# Antibody substitutions against an RNase NYN domain-containing protein

Target, an RNase NYN domain-containing protein from Actinomycetota: MPSGHAVVDGSNIATEGRSEPSLQQLDEAVTQFIAEYDFERVTVIVDASFEHRVAKSERQAARQAIDDNEIITPPAGVIGRGDTFILQVANRANAVVLSNDSFQEFHGTHEWLFNEGRLIGGKPIPGVGWV

Starting Fv, with heavy (HC) and light (LC) chains each numbered sequentially: VH: EVQLVESGGGLIQPGGSLRLSCAASGLFFDLSYMSWVRQAPGKGLEWVSVITRNGNTYYADSVKGRFTISRDNSKNTLYLQMNSLRAEDTAVYYCARQFGGLKSWGQGTLVTVSS VL: DIQMTQSPSSLSASVGDRVTITCQASQDISYYLNWYQQKPGKAPKLLIYDAFILQTGVPSRFSGSGSGTDFTFTISSLQPEDIATYYCQQDDSYPYTFGQGTRLEIK

Computed backbone of the complex, before any changes:
Amino acid sequence: MPSGHAVVDGSNIATEGRSEPSLQQLDEAVTQFIAEYDFERVTVIVDASFEHRVAKSERQAARQAIDDNEIITPPAGVIGRGDTFILQVANRANAVVLSNDSFQEFHGTHEWLFNEGRLIGGKPIPGVGWV
Amino acid sequence: EVQLVESGGGLIQPGGSLRLSCAASGLFFDLSYMSWVRQAPGKGLEWVSVITRNGNTYYADSVKGRFTISRDNSKNTLYLQMNSLRAEDTAVYYCARQFGGLKSWGQGTLVTVSS
Amino acid sequence: DIQMTQSPSSLSASVGDRVTITCQASQDISYYLNWYQQKPGKAPKLLIYDAFILQTGVPSRFSGSGSGTDFTFTISSLQPEDIATYYCQQDDSYPYTFGQGTRLEIK
Repeated sequence: MPSGHAVVDGSNIATEGRSEPSLQQLDEAVTQFIAEYDFERVTVIVDASFEHRVAKSERQAARQAIDDNEIITPPAGVIGRGDTFILQVANRANAVVLSNDSFQEFHGTHEWLFNEGRLIGGKPIPGVGWV
Repeated sequence: EVQLVESGGGLIQPGGSLRLSCAASGLFFDLSYMSWVRQAPGKGLEWVSVITRNGNTYYADSVKGRFTISRDNSKNTLYLQMNSLRAEDTAVYYCARQFGGLKSWGQGTLVTVSS
Repeated sequence: DIQMTQSPSSLSASVGDRVTITCQASQDISYYLNWYQQKPGKAPKLLIYDAFILQTGVPSRFSGSGSGTDFTFTISSLQPEDIATYYCQQDDSYPYTFGQGTRLEIK
């Protein structure tokens, strides 16, 4: 049986509660999200600067994830903003969005997101992981 | 850069057995489904098998009962046990990571089944 | 099993041409259709998944569209490095199945 689709606002999730994004935090959040919802199809989107904004020790792993298509970036200049790309992908795929961004400026263009169960958030808890 | 690397291919007689391995690493490996896809010389792609993150397995009809897919997440390794090999199993065998599509592929290992 | 029928089986076009490849599924597969490029002697490379999602680093001249049973893959302006065989593949249900492939050559 096919499972549902999820789109992850990766830069938002990786940066929650932090000054710089963490690849480890993103990994833990996606892992917990899948453990709770068991989505088969997951698209993780980060901004183009993500690779260079993570800690130096994480940069090789971030590059590898991009090269392996586990994390994708928006096309340069085509959409204008990363939030727009995330919501366009999620709308076309009829996906659930994992993000702590409220996306309030998109009520007029992406009303579907504000229906029950379409936008899901969480937070990191030290010693526990993402909740 | 870390990639998918297949090994274990070679020449084997019909009726023989062979075990393929695929060393993998990278983000989300434990969450990924892992697949084997084969390509006979000069032919198109044929999906062979998948193992899900939860250990459930599915097979193409052409290999059901003869091939067994498995994974060892502690070693980041995917396996394909091939038994009762036939000439039509001759192909390059690719492993692939699946996480919505076959997102990344190894370079392949050749299996030749002939007398 | 879901049968995937690609058209055409082979295609020659000039640099700069718009190239269109179609893929038809034997039953409704929603958006669960992927496109791969395979250059001679190389492993396939995912270009587009879920019918329309372009992978990072894939040039914007590539695009995909469709849903249900009919899908289209387009190269808006053919380049010499696009010589390859292209495959569609459904991942709606097991067993996953590929189209027979479209060999693309430059005139």

Every structure and outcome here came from prediction, not from measurement.

## Step 1: asparagine in place of HC Leu27

HC Leu27 lay against the target's Leu23, Asp27, Ala65 and Ile71. The substitution brought a large predicted loss, and the starting design remained the incumbent. No reliable pose emerged, possibly because this mostly nonpolar patch lost its cover.

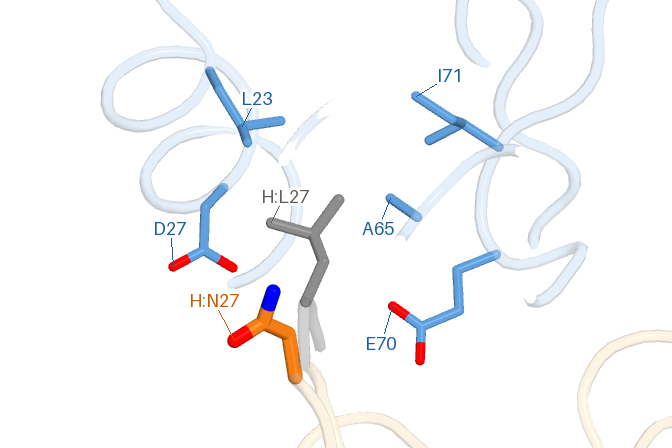
Asparagine in place of HC Leu27 near target Leu23, Asp27, Ala65, Glu70 and Ile71, with the old side chain gray, the new orange and the target blue. Throughout, dashed lines are the polar contacts of just the one model drawn; the discussion ignores those that don't recur across predictions.

## Step 2: leucine in place of HC Arg97, lysine in place of HC Ser104, isoleucine in place of LC Phe52

HC Arg97 formed a salt bridge with target Glu70, HC Ser104 touched Asp68, and LC Phe52 met Val89 and Arg92. The modelled interface deteriorated sharply. The pose became uncertain; losing the charge pair was one plausible cause.

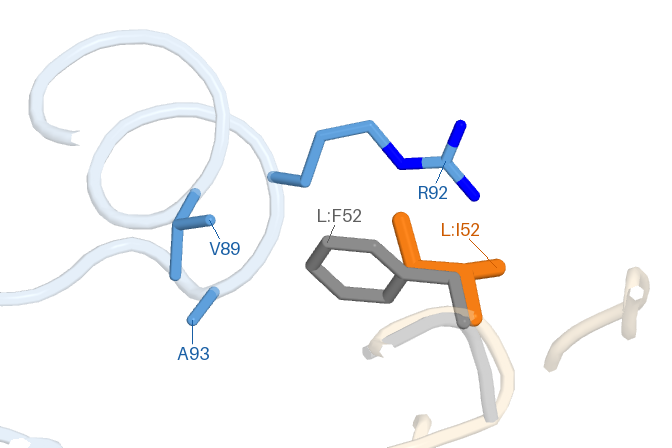
Isoleucine in place of LC Phe52, overlaid on the earlier pose near target Val89, Arg92 and Ala93.

## Step 3: proline in place of HC Phe28, isoleucine in place of HC Leu31, asparagine in place of HC Gly100, tryptophan in place of LC Tyr32

HC Phe28 contacted target Asp27, Val30, Val44 and Glu70, and HC Leu31 met Val30, Thr31 and Ile34. HC Gly100 grazed Glu40 and Arg41, while LC Tyr32 rested on Arg41. The set was predicted to weaken binding greatly and gave no dependable pose. Proline, which removes the aromatic ring and constrains the backbone, was a suspect.

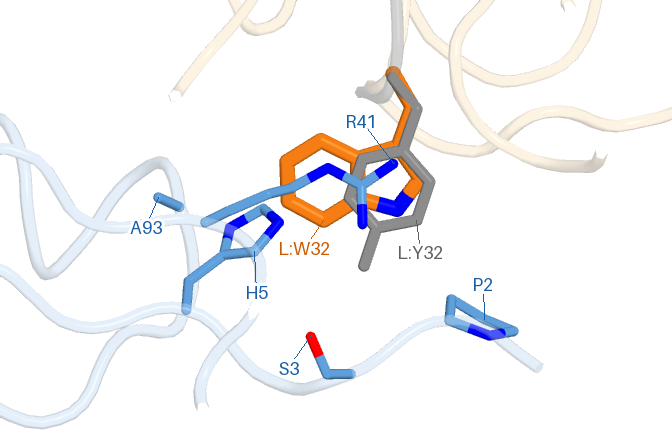
Tryptophan in place of LC Tyr32, overlaid on the earlier pose near target His5, Arg41 and Ala93.

## Step 4: histidine in place of HC Asn54, threonine in place of HC Arg97, tryptophan in place of LC Phe52, asparagine in place of LC Asp91

HC Asn54 brushed target Asp38, and LC Phe52 met Val89 and Arg92. HC Arg97 and LC Asp91 formed salt bridges with Glu70 and Arg41, respectively. The modelled interaction got much weaker, with no settled pose. Removing charged partners from both chains may have been responsible.

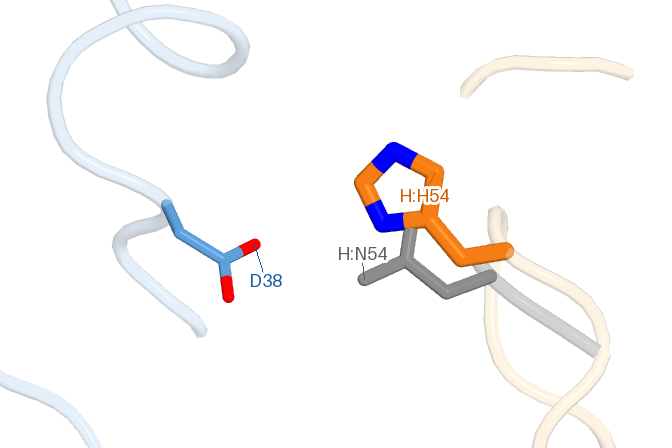
Histidine in place of HC Asn54, overlaid on the earlier pose near target Asp38.

## Step 5: isoleucine in place of HC Lys103, valine in place of LC Tyr31, arginine in place of LC Tyr49

HC Lys103 touched target Asn69 and hydrogen-bonded to it through its backbone. LC Tyr31 skimmed Arg92, and framework residue LC Tyr49 skimmed Val42 and Thr43. The modelled interface improved, making this the incumbent.

HC Ile103 packed against Asn69 and Glu70, LC Val31 against Ala93, and LC Arg49 against Ile72. The backbones of HC Leu27 and Phe28 gained hydrogen bonds to Glu70, although HC Arg53 lost its salt bridge with Asp38. Closer packing may explain the gain, but no substitution was isolated.

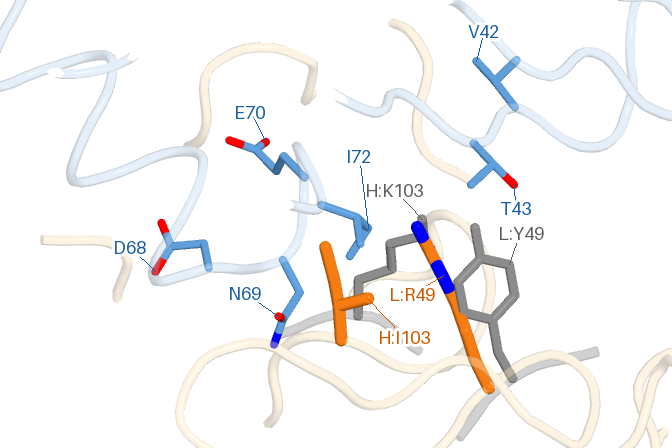
Isoleucine in place of HC Lys103 and arginine in place of LC Tyr49, near target Asn69, Glu70 and Ile72.

## Step 6: threonine in place of HC Gly26, alanine in place of HC Phe29, histidine in place of HC Asn54

HC Gly26 and Phe29 grazed target Glu70, while HC Asn54 hydrogen-bonded to Asp38. The result was a predicted loss. HC His54 kept that bond and added packing, but HC Thr26 made only marginal contact and HC Ala29 none that lasted. HC Phe28 lost its backbone bond to Glu70, suggesting a disturbed CDR-H1 loop.

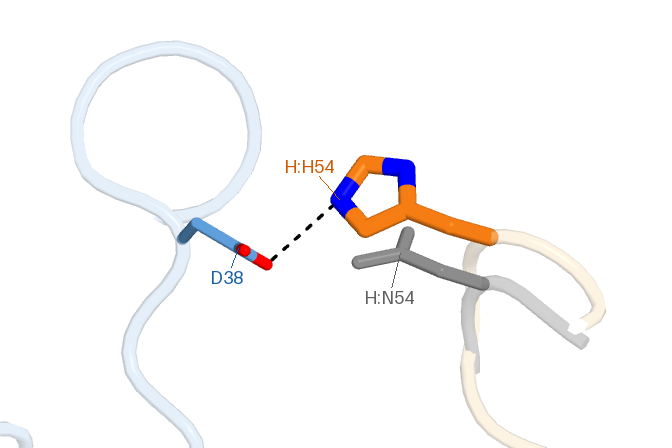
Histidine in place of HC Asn54 beside target Asp38.

## Step 7: tyrosine in place of HC Phe99, isoleucine in place of LC Asp50, proline in place of LC Thr56

HC Phe99 contacted target Val42 and Glu70, and LC Asp50 brushed His5 and Thr43. LC Thr56 hydrogen-bonded to Asn69 and the Ile66 backbone. These substitutions were expected to hurt. HC Tyr99 kept the old contacts and LC Ile50 met His5. LC Pro56, lacking a hydroxyl and a backbone NH, retained only packing on Ile66, a likely cost.

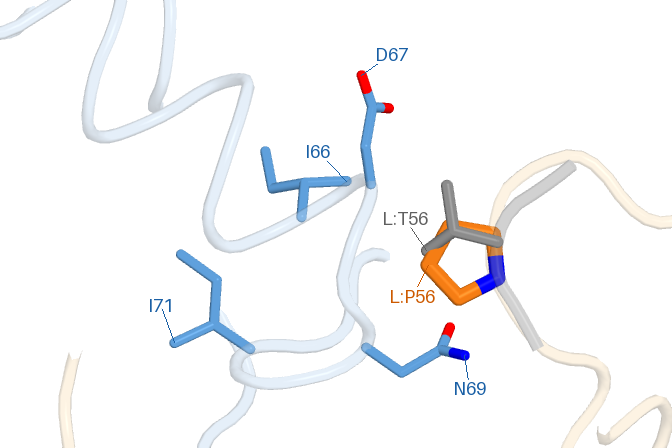
Proline in place of LC Thr56 near target Ile66, Asp67 and Asn69.

## Step 8: tryptophan in place of HC Phe99 and LC Tyr32, histidine in place of LC Arg49, tyrosine in place of LC Phe52

HC Phe99 met target Val42 and Glu70, while LC Tyr32 touched Arg41 and hydrogen-bonded to His5 and the Ala93 backbone. LC Arg49 lay against Ile72, and LC Phe52 against Val89 and Arg92. The modelled interaction got weaker.

HC Trp99 added Ile34 and a bond to the Glu70 backbone. However, LC Trp32 lost the tyrosine's hydrogen bonds, LC His49 scarcely reached Ile72, and LC Tyr52 left Val89. The light-chain losses may have outweighed the additions.

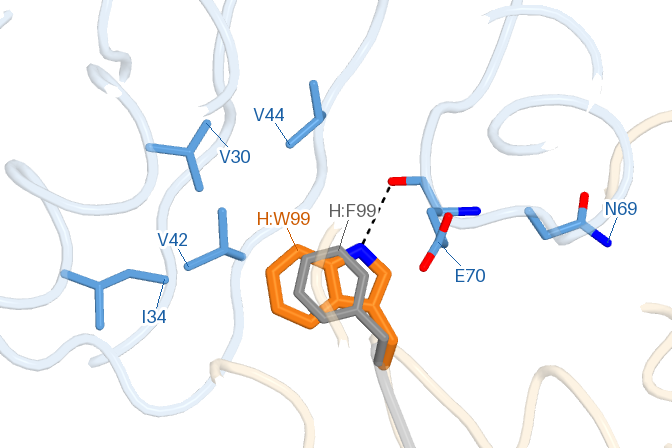
Tryptophan in place of HC Phe99 near target Ile34, Val42 and Glu70.

## Step 9: asparagine in place of HC Leu27

In the incumbent, HC Leu27 covered target Leu23, Asp27, Ala65 and Ile71, and its backbone bonded to Glu70. This time the substitution was predicted to strengthen binding, and it was carried forward.

HC Asn27 only grazed Glu70, but the loop apparently shifted. HC Phe28 took over Leu23 and Ala65, leaving Val30 and Val44 to HC Phe29, and HC Val2 gained a backbone bond to Asp68. The step 5 substitutions, absent in step 1, may have steadied the complex enough to permit this rearrangement.

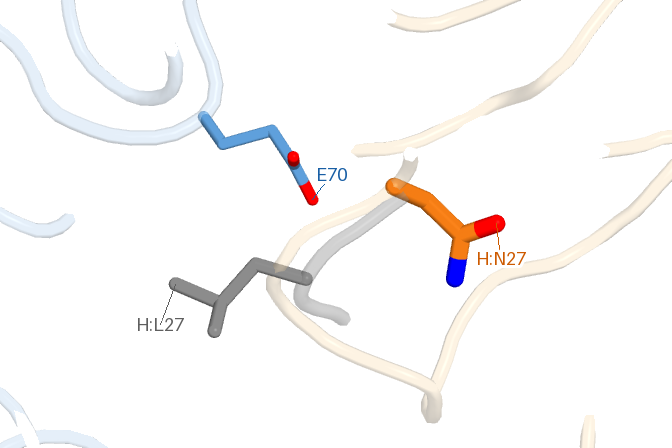
Asparagine in place of HC Leu27 near target Glu70, with the old binder overlaid on the new pose.

## Step 10: tyrosine in place of HC Ile103

HC Ile103 rested on target Asn69. The modelled interface deteriorated. HC Tyr103 hydrogen-bonded to Glu70, while HC Arg97 lost its salt bridge and HC Phe99 its packing there. The larger ring seemed to displace better partners for that glutamate.

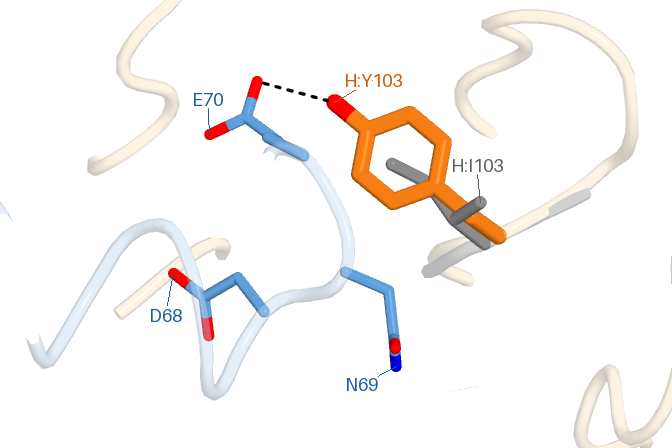
Tyrosine in place of HC Ile103 near target Asp68, Asn69 and Glu70.

## Step 11: asparagine in place of HC Phe28 and HC Phe29, leucine in place of LC Asp50

HC Phe28 covered target Leu23, Asp27 and Ala65, and HC Phe29 covered Val30, Val44, Glu70 and Ile71. LC Asp50 brushed His5 and Thr43. A large predicted loss followed. HC Asn28 hydrogen-bonded to Glu70, HC Asn29 had no stable contact, and LC Leu50 met His5. Small polar amides probably could not replace the rings on this hydrophobic surface.

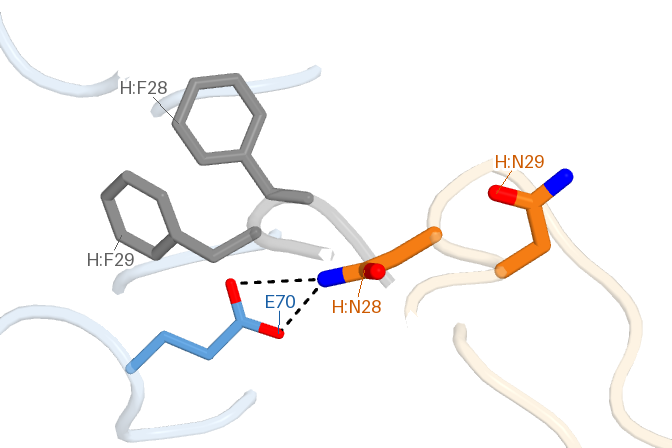
Asparagine in place of HC Phe28 and Phe29 near target Glu70, with the old binder overlaid on the new pose.

## Step 12: aspartate in place of HC Ile103, glycine in place of LC Arg49, leucine in place of LC Phe52

HC Ile103 contacted target Asn69, LC Arg49 lightly touched Val42, Thr43, Asn69 and Ile72, and LC Phe52 met Val89 and Arg92. The combination was expected to hurt badly. HC Asp103 only skimmed Asp68 and Asn69, LC Gly49 lost contact, and LC Leu52 kept just Arg92. Negative charge near Asp68 and Glu70 may have compounded the lost packing.

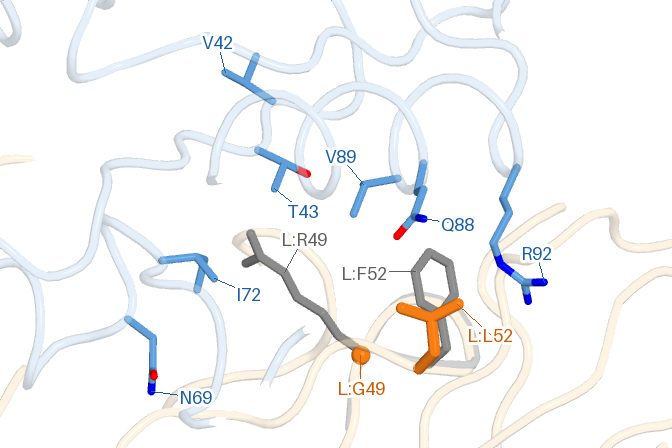
Leucine in place of LC Phe52 and glycine in place of LC Arg49, near target Asn69, Ile72, Val89 and Arg92.

## Step 13: asparagine in place of LC Ser30 and LC Asp92, tyrosine in place of LC Phe52, alanine in place of LC Gln55

LC Ser30 had no lasting contact, and LC Asp92 grazed target Arg41. LC Phe52 met Val89 and Arg92, and LC Gln55 touched Asn69. The modelled interaction got stronger, giving a new incumbent.

LC Asn30 hydrogen-bonded to the Ala93 backbone, LC Tyr32 gained packing on His5 and Ala93, and HC Arg53 regained its salt bridge with Asp38. LC Tyr52 kept only Arg92, while LC Ala55 and Asn92 made slight contact. A better-seated CDR-L1 was a plausible, though unisolated, cause.

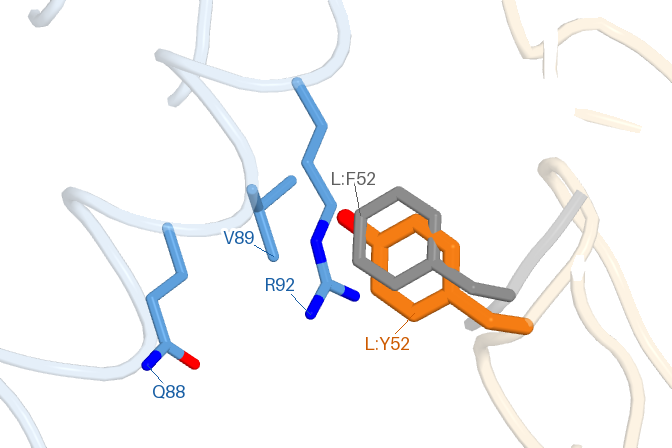
Tyrosine in place of LC Phe52 near target Gln88, Val89 and Arg92.

## Step 14: tryptophan in place of LC Val31

LC Val31 sat against target Arg92 and Ala93. The substitution was predicted to weaken binding substantially. LC Trp31 touched the same residues, but LC Asn30 lost its bond to Ala93 and LC Tyr32 its hold on His5. The bulky indole probably pushed its neighbors away.

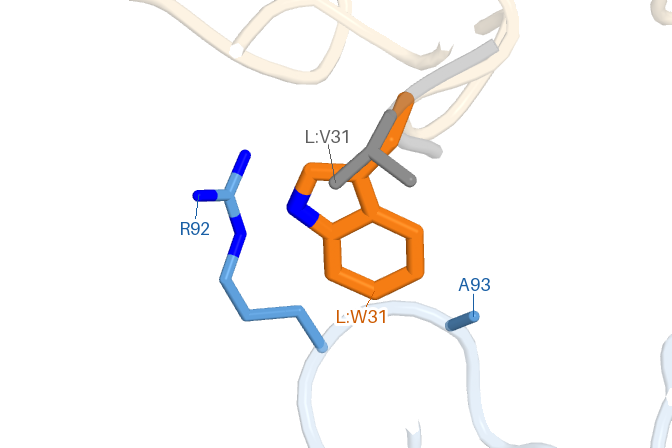
Tryptophan in place of LC Val31 beside target Arg92 and Ala93.

## Step 15: phenylalanine in place of HC Tyr33

HC Tyr33 hardly reached target Glu40. The modelled interface scored about the same, so the incumbent stayed. HC Phe33 packed against Glu40, while LC Asp50 lost a salt bridge with Arg41. The hydroxyl appeared to matter little.

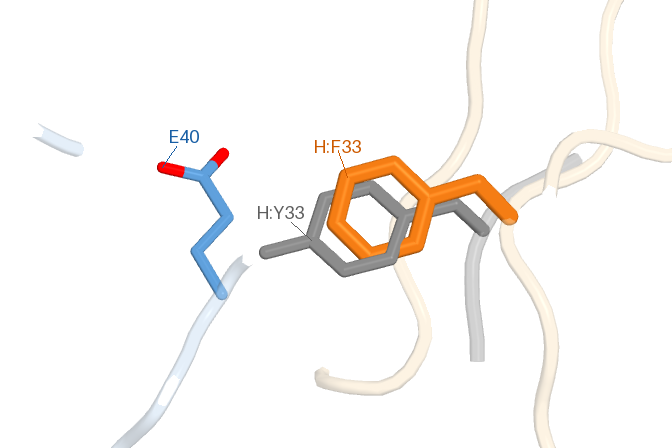
Phenylalanine in place of HC Tyr33 beside target Glu40.

## The best design and what the target wants

The best design combined steps 5, 9 and 13, and its confidently modelled interface was far better than the starting one.

Final sequence: VH: EVQLVESGGGLIQPGGSLRLSCAASGNFFDLSYMSWVRQAPGKGLEWVSVITRNGNTYYADSVKGRFTISRDNSKNTLYLQMNSLRAEDTAVYYCARQFGGLISWGQGTLVTVSS VL: DIQMTQSPSSLSASVGDRVTITCQASQDINVYLNWYQQKPGKAPKLLIRDAYILATGVPSRFSGSGSGTDFTFTISSLQPEDIATYYCQQDNSYPYTFGQGTRLEIK

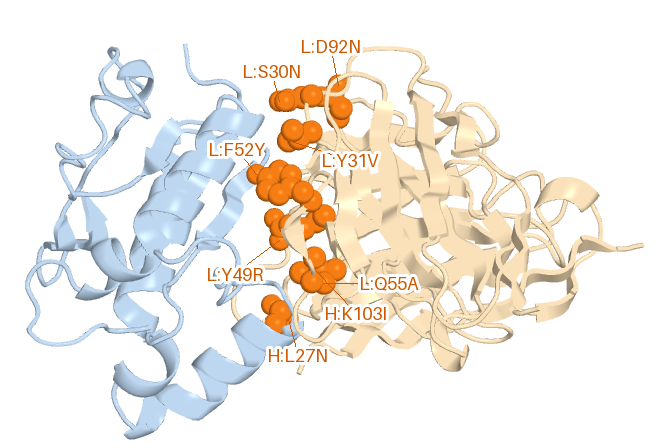
The final complex, with the target pale blue, the binder pale orange and side chains that differ from the start as orange spheres.

The predictions favored large hydrophobic side chains at HC 28 and 29, covering target Leu23, Val30, Val44, Ala65 and Ile71. They also favored complementary charges: HC Arg97 for Glu70, HC Arg53 for Asp38, and LC Asp50 and Asp91 for Arg41. Hydrogen-bonding groups suited LC Thr56 at Ile66 and Asn69, LC Asn30 at Ala93, and LC Tyr32 at His5. Much of this evidence came from contacts or grouped substitutions.

Single substitutions argued most directly against bulky rings at HC 103 and LC 31, where isoleucine and valine fared better. Proline at HC 28 or LC 56 and aspartate at HC 103 appeared only in sets with predicted losses. Asparagine at HC 27 was favored only after step 5, when the neighboring phenylalanines took over the leucine's packing.